Researcher: The target is Glutaredoxin-C13 from Arabidopsis thaliana, and the binder is a nanobody.

Target sequence: MDKVMRMSSEKGVVIFTKSSCCLCYAVQILFRDLRVQPTIHEIDNDPDCREIEKALLRLGCSTAVPAVFVGGKLVGSTNEVMSLHLSGSLVPLIKPYQSILY

Starting design: DVQLQESGGGLVQAGGSLRLSCAASGSVLSLFSIGWWRQAPGKEREFVARILLAFLPRLADSVKGRFTISIDSAENTLALQMNRLKPEDTAVYYCFAQDDGNYWGQGTQVTVSS

In silico complex, binder last:
């Protein structure tokens, strides 16, 4: 899906979300606490919502949302993000995009 | 620029096993991710398995418990061990790596006969 690839290629952290998704909110809070302001693509009202979901699942997300990209590269959903964070690998990955004003 | 070459495909009876290998031109340990995708005739390419940052594996639900993904750092290769193969696993299997860009191998055919 070319649309998903374009949306996910933005600089920094990009998160695909739905407004009713509690885990999407939790992931956003995590990045905020790590001093990164993610670009949020809330797909609920996008006319291509279903196609975006299908593309995210085909890219290897375990759930269509949240889907997290860092520097245009797919990290995954909630489980992958949390696994990277707990292992200490998330912060080095996002460091180029952190606010220096912390 | 990463070059990827698959090997190990072939014909196997249902219930059998195959081991795929992917050789990379650069260090597999330095890649953001390296993994396997597959494409059956008339279908879109689908995710099979990957290793993120050389340590965090993920497998598609359809292959969990049957497939194992691993890196051989001494040989600088990615492996996919495929056990208890089913006819629906028949596909061209592509090695895929992500770093400064997206890189695909040429694919290796896996055919599972009943």
């Amino acid at each position: 899906m070319d649309k998903v690839m374009r949306m996910s290629s933005e600089k920094g952290v990009v998160i695909f979300t739905k407004s009713s998704c509690c885990l999407c909110y939790a992931v956003q809070i995590l990045f905020r606490d790590l001093r990164v302001q993610p670009t949020i693509h809330e797909i609920d009202n996008d006319p291509d919502c279903r196609e975006i979901e299908k593309a995210l699942l085909r890219l290897g997300c375990s759930t269509a949302v949240p889907a997290v990209f860092v520097g245009g590269k797919l990290v995954g959903s909630t489980n992958e993000v949390m696994s990277l964070h707990l292992s200490g690998s998330l912060v080095p990955l996002i460091k180029p995009y952190q606010s220096i004003l912390y | 620029d990463v070059q990827l070459q698959e090997s190990g495909g072939g014909l196997v009876q249902a219930g059998g096993s195959l081991r795929l290998s992917c050789a990379a031109s650069g260090s597999v340990l330095s890649l953001f991710s390296i993994g396997w995708w597959r494409q059956a005739p008339g279908k879109e390419r689908e995710f099979v398995a990957r290793i993120l940052l050389a340590f965090l594996p993920r497998l598609a639900d359809s292959v969990k418990g049957r497939f194992t993904i691993s890196i051989d750092s001494a040989e600088n290769t990615l492996a996919l061990q495929m056990n208890r193969l089913k006819p629906e696993d028949t596909a061209v299997y592509y090695c895929f790596a992500q770093d400064d860009g997206n890189y695909w191998g040429q694919g290796t055919q896996v055919t599972v006969s009943s």

How does this design sit?

Modeller: All structures and binding changes here come from a prediction model, not from measurement. Numbering runs sequentially along each chain, with no antibody scheme.

The binder's CDR1 residue Phe32 lies against target Lys73, Leu74 and Leu93, and Gln98 in CDR3 also meets that lysine. In CDR2, Leu52, Phe55 and Leu56 gather around target Leu84, while Arg50 hydrogen-bonds to the target's Val75 backbone. Both chains have an Arg58. The binder's reaches target Gly60, Ser62 and Glu80, and the target's meets framework residues Trp37 and Glu44.

Researcher: With that as the baseline, what does L56I in CDR2 do?

Modeller: It is predicted to bind worse. Leucine rests on the target's helical Ser83 and Leu84, whereas the isoleucine variant has no reliable placement. Branching nearer the backbone may fit this spot poorly.

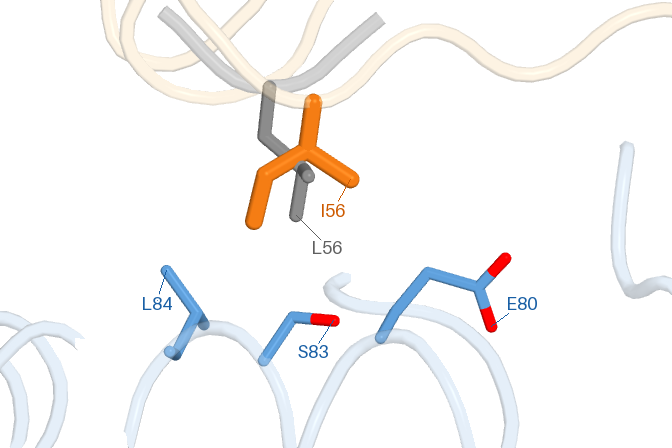
L56I beside target Glu80, Ser83 and Leu84, with the old side chain gray, the new one orange and target residues blue. Only one of the repeated predictions is pictured each time, with dashes for its possible hydrogen bonds; a bond that most other predictions lack is treated as absent in the text.

Researcher: What about F32N/L56F/Q98M, one edit in each CDR?

Modeller: A large predicted loss, with no dependable binding mode. All three original residues touch the target. Small, polar asparagine seems a poor substitute for a ring against target Leu74 and Leu93, but the edits cannot be separated.

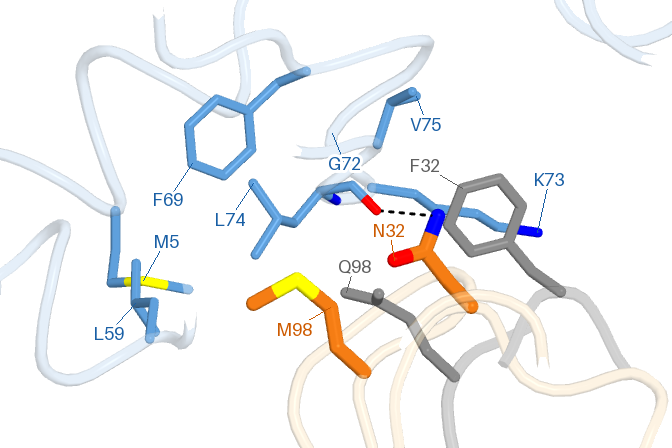
F32N and Q98M with target residues including Lys73, Leu74 and Val75.

Researcher: And F32I/L53K/R58K?

Modeller: This is computed to be strongly unfavorable, and the model cannot place it with confidence. It removes the ring at 32, puts a charge where binder Leu53 grazes target Leu84, and shortens the side chain that pairs with target Glu80. Any of these could contribute.

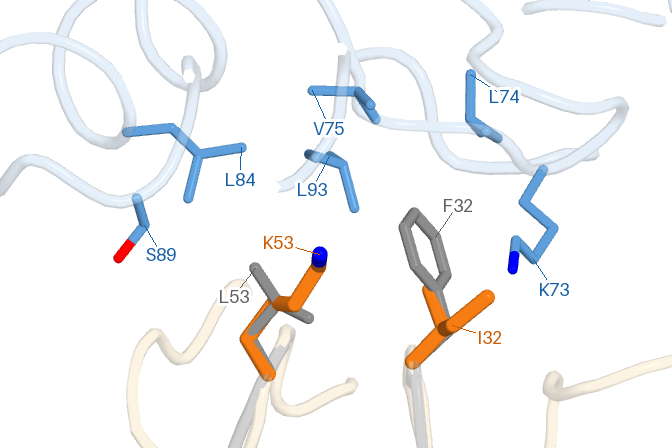
F32I and L53K, overlaid on the baseline pose, with target Leu74, Leu84 and Leu93.

Researcher: How does R50K in CDR2 fare?

Modeller: It is predicted to be deleterious. Arginine donates a hydrogen bond to the target's Val75 backbone, and with lysine the pose becomes uncertain. The charge is unchanged, so arginine's reach or broad, flat tip probably matters.

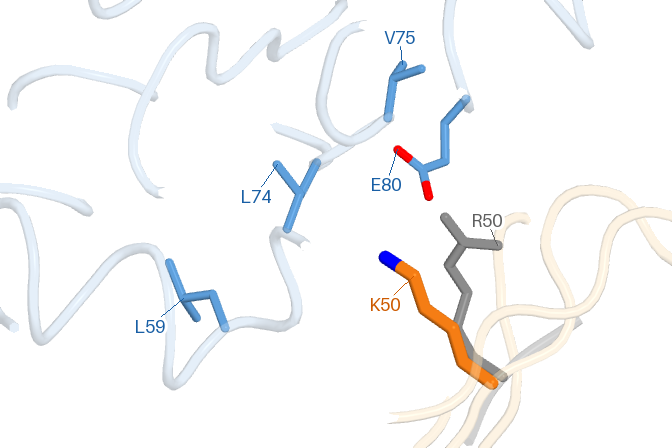
R50K with target Leu59, Leu74, Val75 and Glu80.

Researcher: What happens with L52W, in the same loop?

Modeller: The design is predicted to bind far worse. Leucine sits against target Leu84, and tryptophan yields no trustworthy complex. Its double ring may be too bulky there.

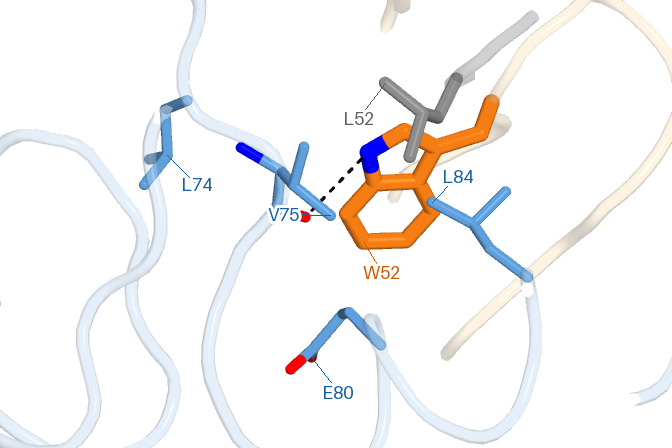
L52W with target Leu74, Val75, Glu80 and Leu84.

Researcher: The next round is L52A/R58P/Q98K.

Modeller: That is a large predicted loss, without a settled pose. Alanine trims the side chain touching target Leu84, proline cannot form a salt bridge with target Glu80, and lysine brings positive charge toward target Lys73. Their individual costs are unknown.

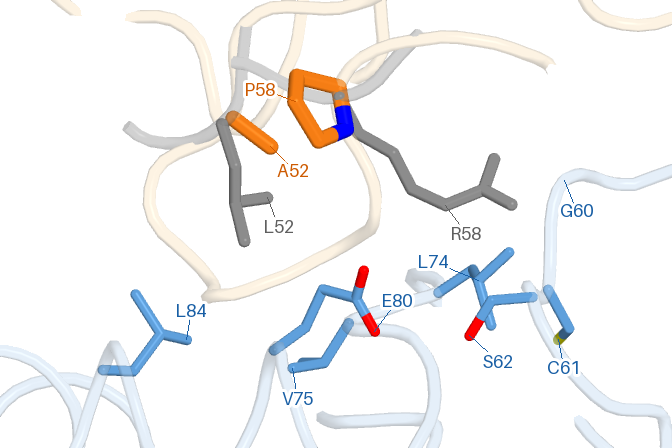
R58P and L52A, overlaid on the baseline pose, with target Gly60, Ser62, Glu80 and Leu84.

Researcher: What about D99E in CDR3?

Modeller: It is predicted to be neutral, so the baseline stays. Both acids only brush target Lys73, and the extra length adds no firm contact.

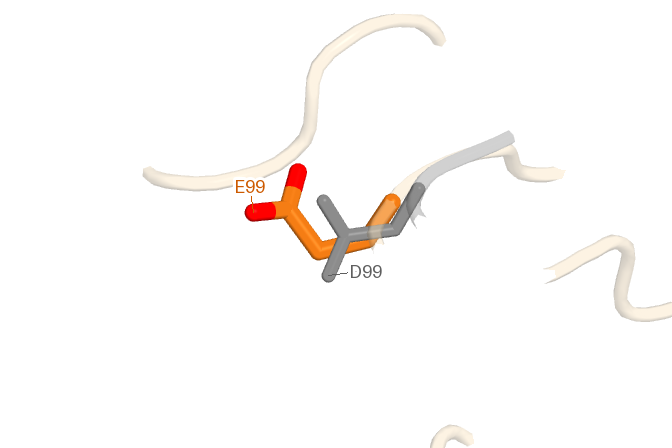
D99E, with no target residue near enough to be drawn.

Researcher: How about F32Y/R50W/L56F?

Modeller: Predicted binding is about the same, though the contacts shift. Tyr32 gains a hydrogen bond to the target's Leu74 backbone. Trp50 leans on that leucine in place of arginine's bond to target Val75. Phe56 takes over target Leu84, Ser87 and Ser89 from binder Phe55. Gains and losses may cancel, and none of these edits is kept.

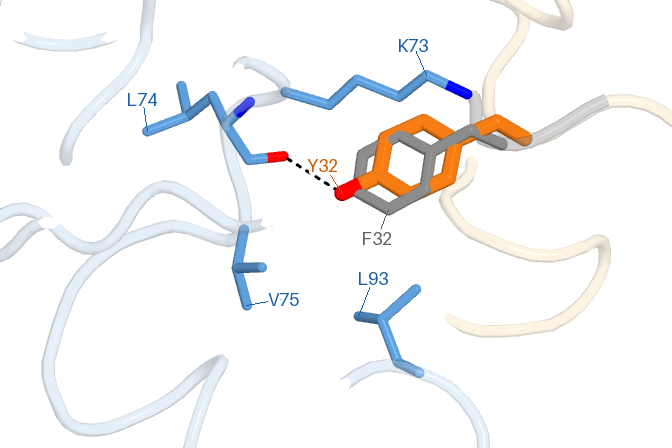
F32Y with target Lys73, Leu74, Val75 and Leu93.

Researcher: And R50L/L52R/F55M, all in CDR2?

Modeller: The combination is computed to be very unfavorable, leaving no credible pose. Leucine's side chain cannot bond to target Val75, arginine puts a charge by hydrophobic target Leu84, and the ring at 55 goes. No single edit can be blamed.

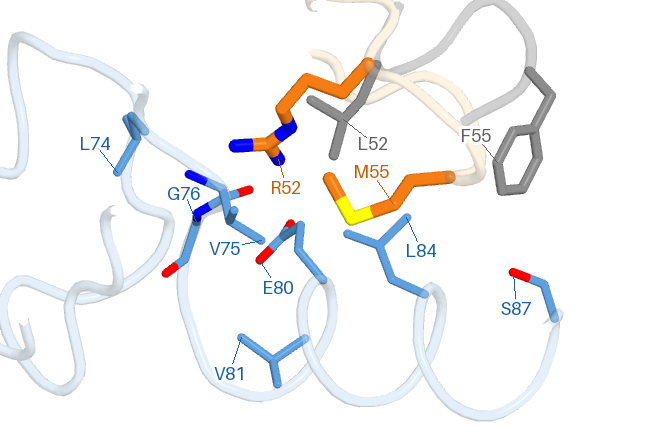
F55M and L52R, overlaid on the baseline pose, with target Val75, Glu80, Leu84 and Ser87.

Researcher: What does F32G do alone?

Modeller: It is predicted to bind much worse, and its position on the target is unresolved. Glycine leaves nothing to cover target Lys73, Leu74 and Leu93, and it may loosen CDR1. This suggests that the ring is an anchor.

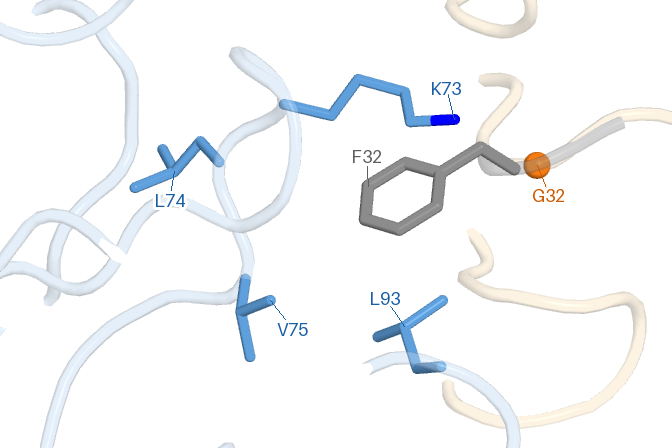
F32G, overlaid on the baseline pose, with target Lys73, Leu74, Val75 and Leu93.

Researcher: Then F32W/L56M/D99W?

Modeller: This is predicted to be severely deleterious. The edits enlarge the ring by target Leu74, put a more flexible chain by target Leu84, and replace an acid near target Lys73 with a bulky ring. With no reliable structure, the contacts cannot identify the cause.

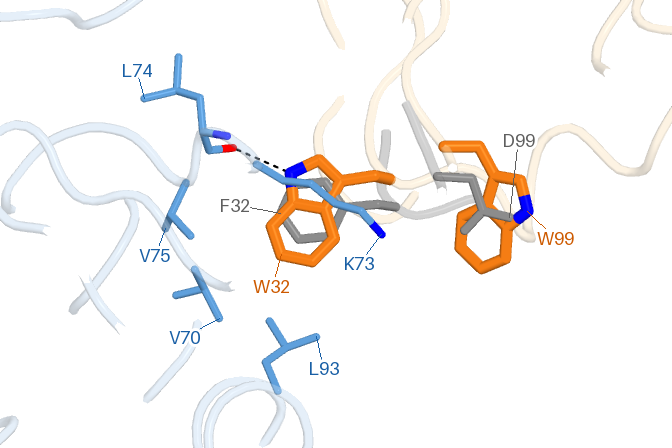
F32W and D99W with target Val70, Lys73, Leu74, Val75 and Leu93.

Researcher: What comes of F32Y/F55K?

Modeller: A predicted gain, and both edits enter the baseline. Tyr32 retains phenylalanine's contacts and adds a hydrogen bond to the target's Leu74 backbone. Lys55 trades the ring's contacts with target Leu84, Ser87 and Ser89 for a hydrogen bond to Ser89. That serine-rich patch may suit a polar partner, though either edit could be responsible.

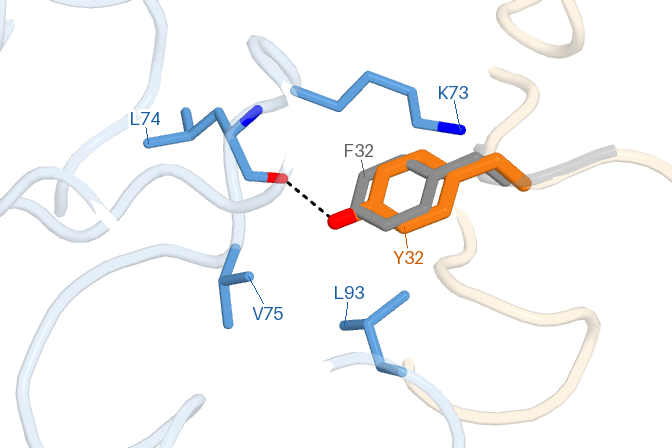
F32Y beside target Lys73, Leu74, Val75 and Leu93.

Researcher: From there, what about Y32F/A54S/R58N?

Modeller: It is predicted to bind better and becomes the baseline. Returning to Phe32 gives up the bond to target Leu74, although binder Arg50 now makes one to that backbone. Position 54 has no steady contact before or after. Binder Arg58 was bonding to the target's Gly60 and Cys61 backbone, while Asn58 only skims target Gly60 and Glu80. These contacts do not readily explain the gain.

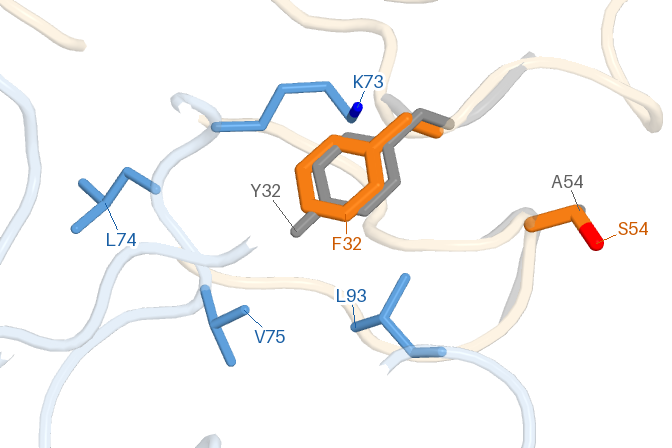
Y32F and A54S with target Lys73, Leu74, Val75 and Leu93.

Researcher: And N58I, at one of those same positions?

Modeller: This is computed to be favorable and is carried forward. Where asparagine hardly touched, isoleucine settles against target Glu80, presumably along its carbon chain. Binder Arg50 gains a bond to the target's Gly60 backbone and contact with Leu74, and binder Trp37 bonds to the target's Arg58 backbone. Binder Phe47 and Leu56 lose touch with target Leu59 and Leu84, respectively. A compact nonpolar residue may let its neighbors seat better overall.

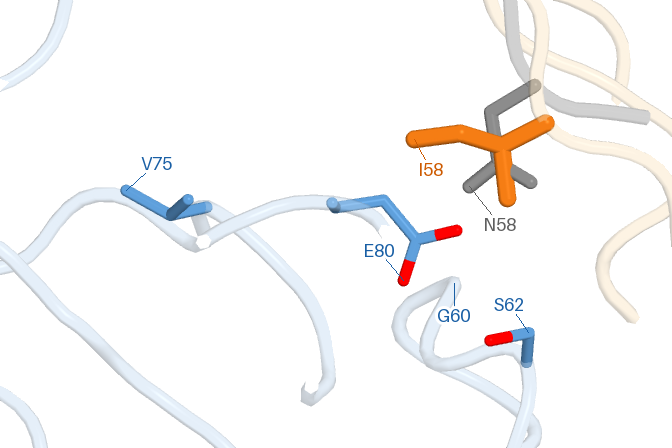
N58I with target Gly60, Ser62, Val75 and Glu80.

Researcher: How does F32Y/R50I/L56F do?

Modeller: It gives a large predicted loss and no convincing pose. Binder Arg50 now bonds to the backbone of target Gly60, Leu74 and Val75, which isoleucine's side chain cannot do. The other two edits were tolerated alongside R50W, so suspicion falls on Ile50, but the baseline has changed since then.

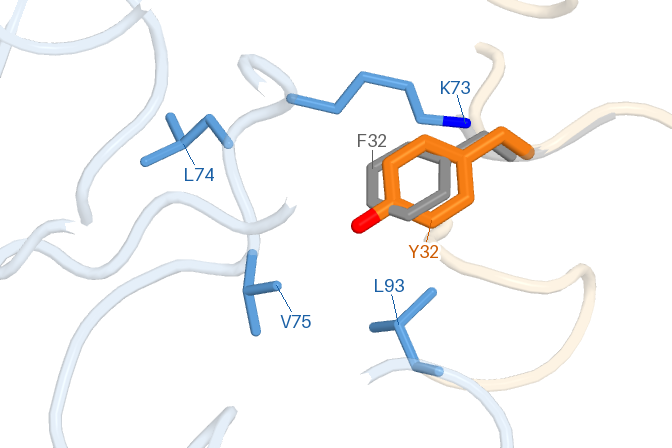
F32Y, overlaid on the baseline pose, with target Lys73, Leu74, Val75 and Leu93.

Researcher: What about L56D?

Modeller: It is predicted to bind worse. Aspartate makes a hydrogen bond to target Ser83 but gives up leucine's packing against Glu80 and Ser83. An acid near target Glu80 may also be repelled, so a new bond need not be a net gain.

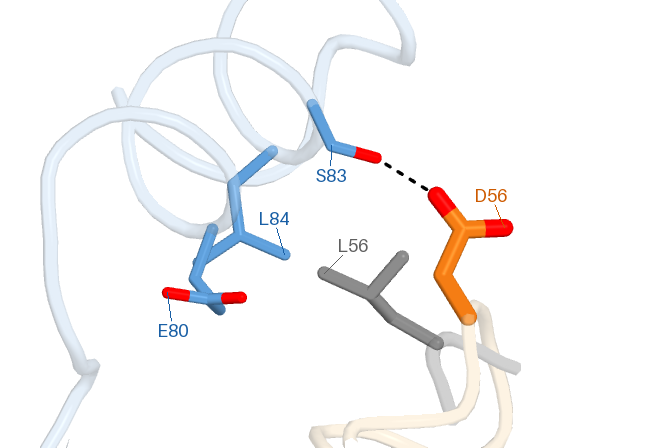
L56D with target Glu80, Ser83 and Leu84.

Researcher: And F32W by itself?

Modeller: It is predicted to be beneficial and joins the baseline. Tryptophan keeps target Lys73, Leu74 and Leu93, extends to Val75, and hydrogen-bonds to the Leu74 backbone. Binder Arg50 loses its own bond there but now presses against target Gly60, and binder Asp100 forms a salt bridge with target Lys73. A broad ring with a donor seems to suit this strand. The earlier loss with F32W probably reflects its companion edits or the older baseline.

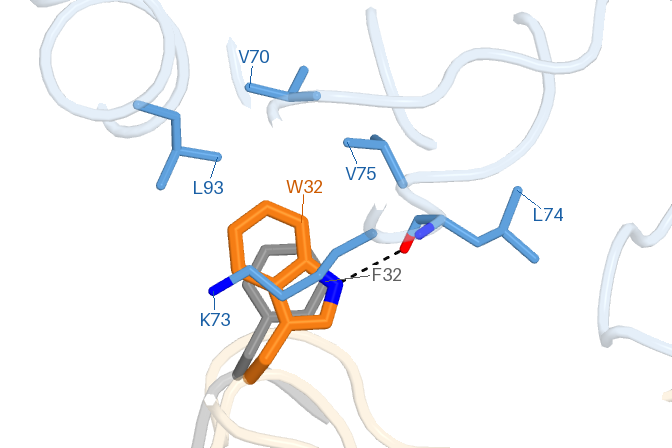
F32W with target Val70, Lys73, Leu74, Val75 and Leu93.

Researcher: What does Q98R in CDR3 do?

Modeller: It is computed to be strongly unfavorable. Glutamine lies against target Lys73, and the arginine variant cannot be placed reliably. Repulsion between positive charges is a plausible reason, as is competition for binder Asp100.

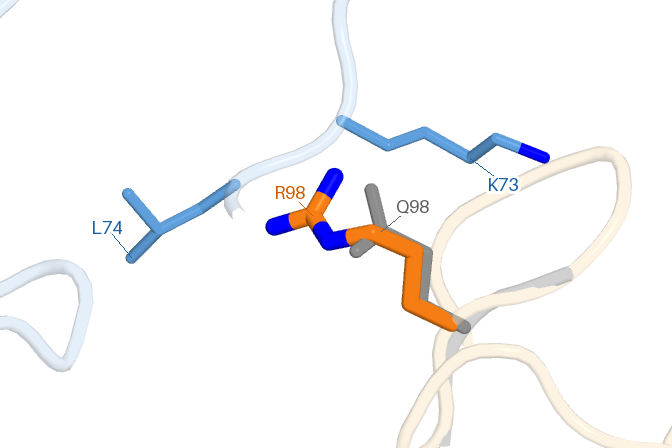
Q98R, overlaid on the baseline pose, with target Lys73 and Leu74.

Researcher: Which design is best overall?

Modeller: The one carrying F32W/A54S/F55K/R58I relative to the start. It is predicted to bind far better, with a confidently modelled interface.

Final design: DVQLQESGGGLVQAGGSLRLSCAASGSVLSLWSIGWWRQAPGKEREFVARILLSKLPILADSVKGRFTISIDSAENTLALQMNRLKPEDTAVYYCFAQDDGNYWGQGTQVTVSS

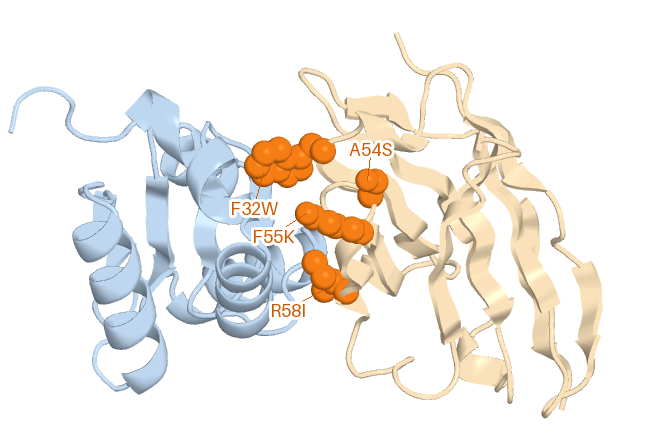
The whole final complex, with the target pale blue, the binder pale orange and side chains that differ from the start as orange spheres.

Researcher: So what does this target want from a binder?

Modeller: The predictions favor an aromatic residue at binder position 32, especially tryptophan, covering target Lys73, Leu74, Val75 and Leu93 and bonding to the backbone. They favor arginine at 50 for the target's Gly60 and Val75 backbone, leucines at 52 and 56 around target Leu84, and isoleucine at 58 against target Glu80. Lys55 suits target Ser89, though neither it nor Ser54 is tested alone. Target Lys73 is met by binder Gln98 and Asp100, while framework Trp37, Glu44 and Phe47 hold target Arg58.

The predictions argue against stripping the ring from 32, and against lysine at 50, tryptophan at 52, isoleucine or aspartate at 56, and arginine at 98.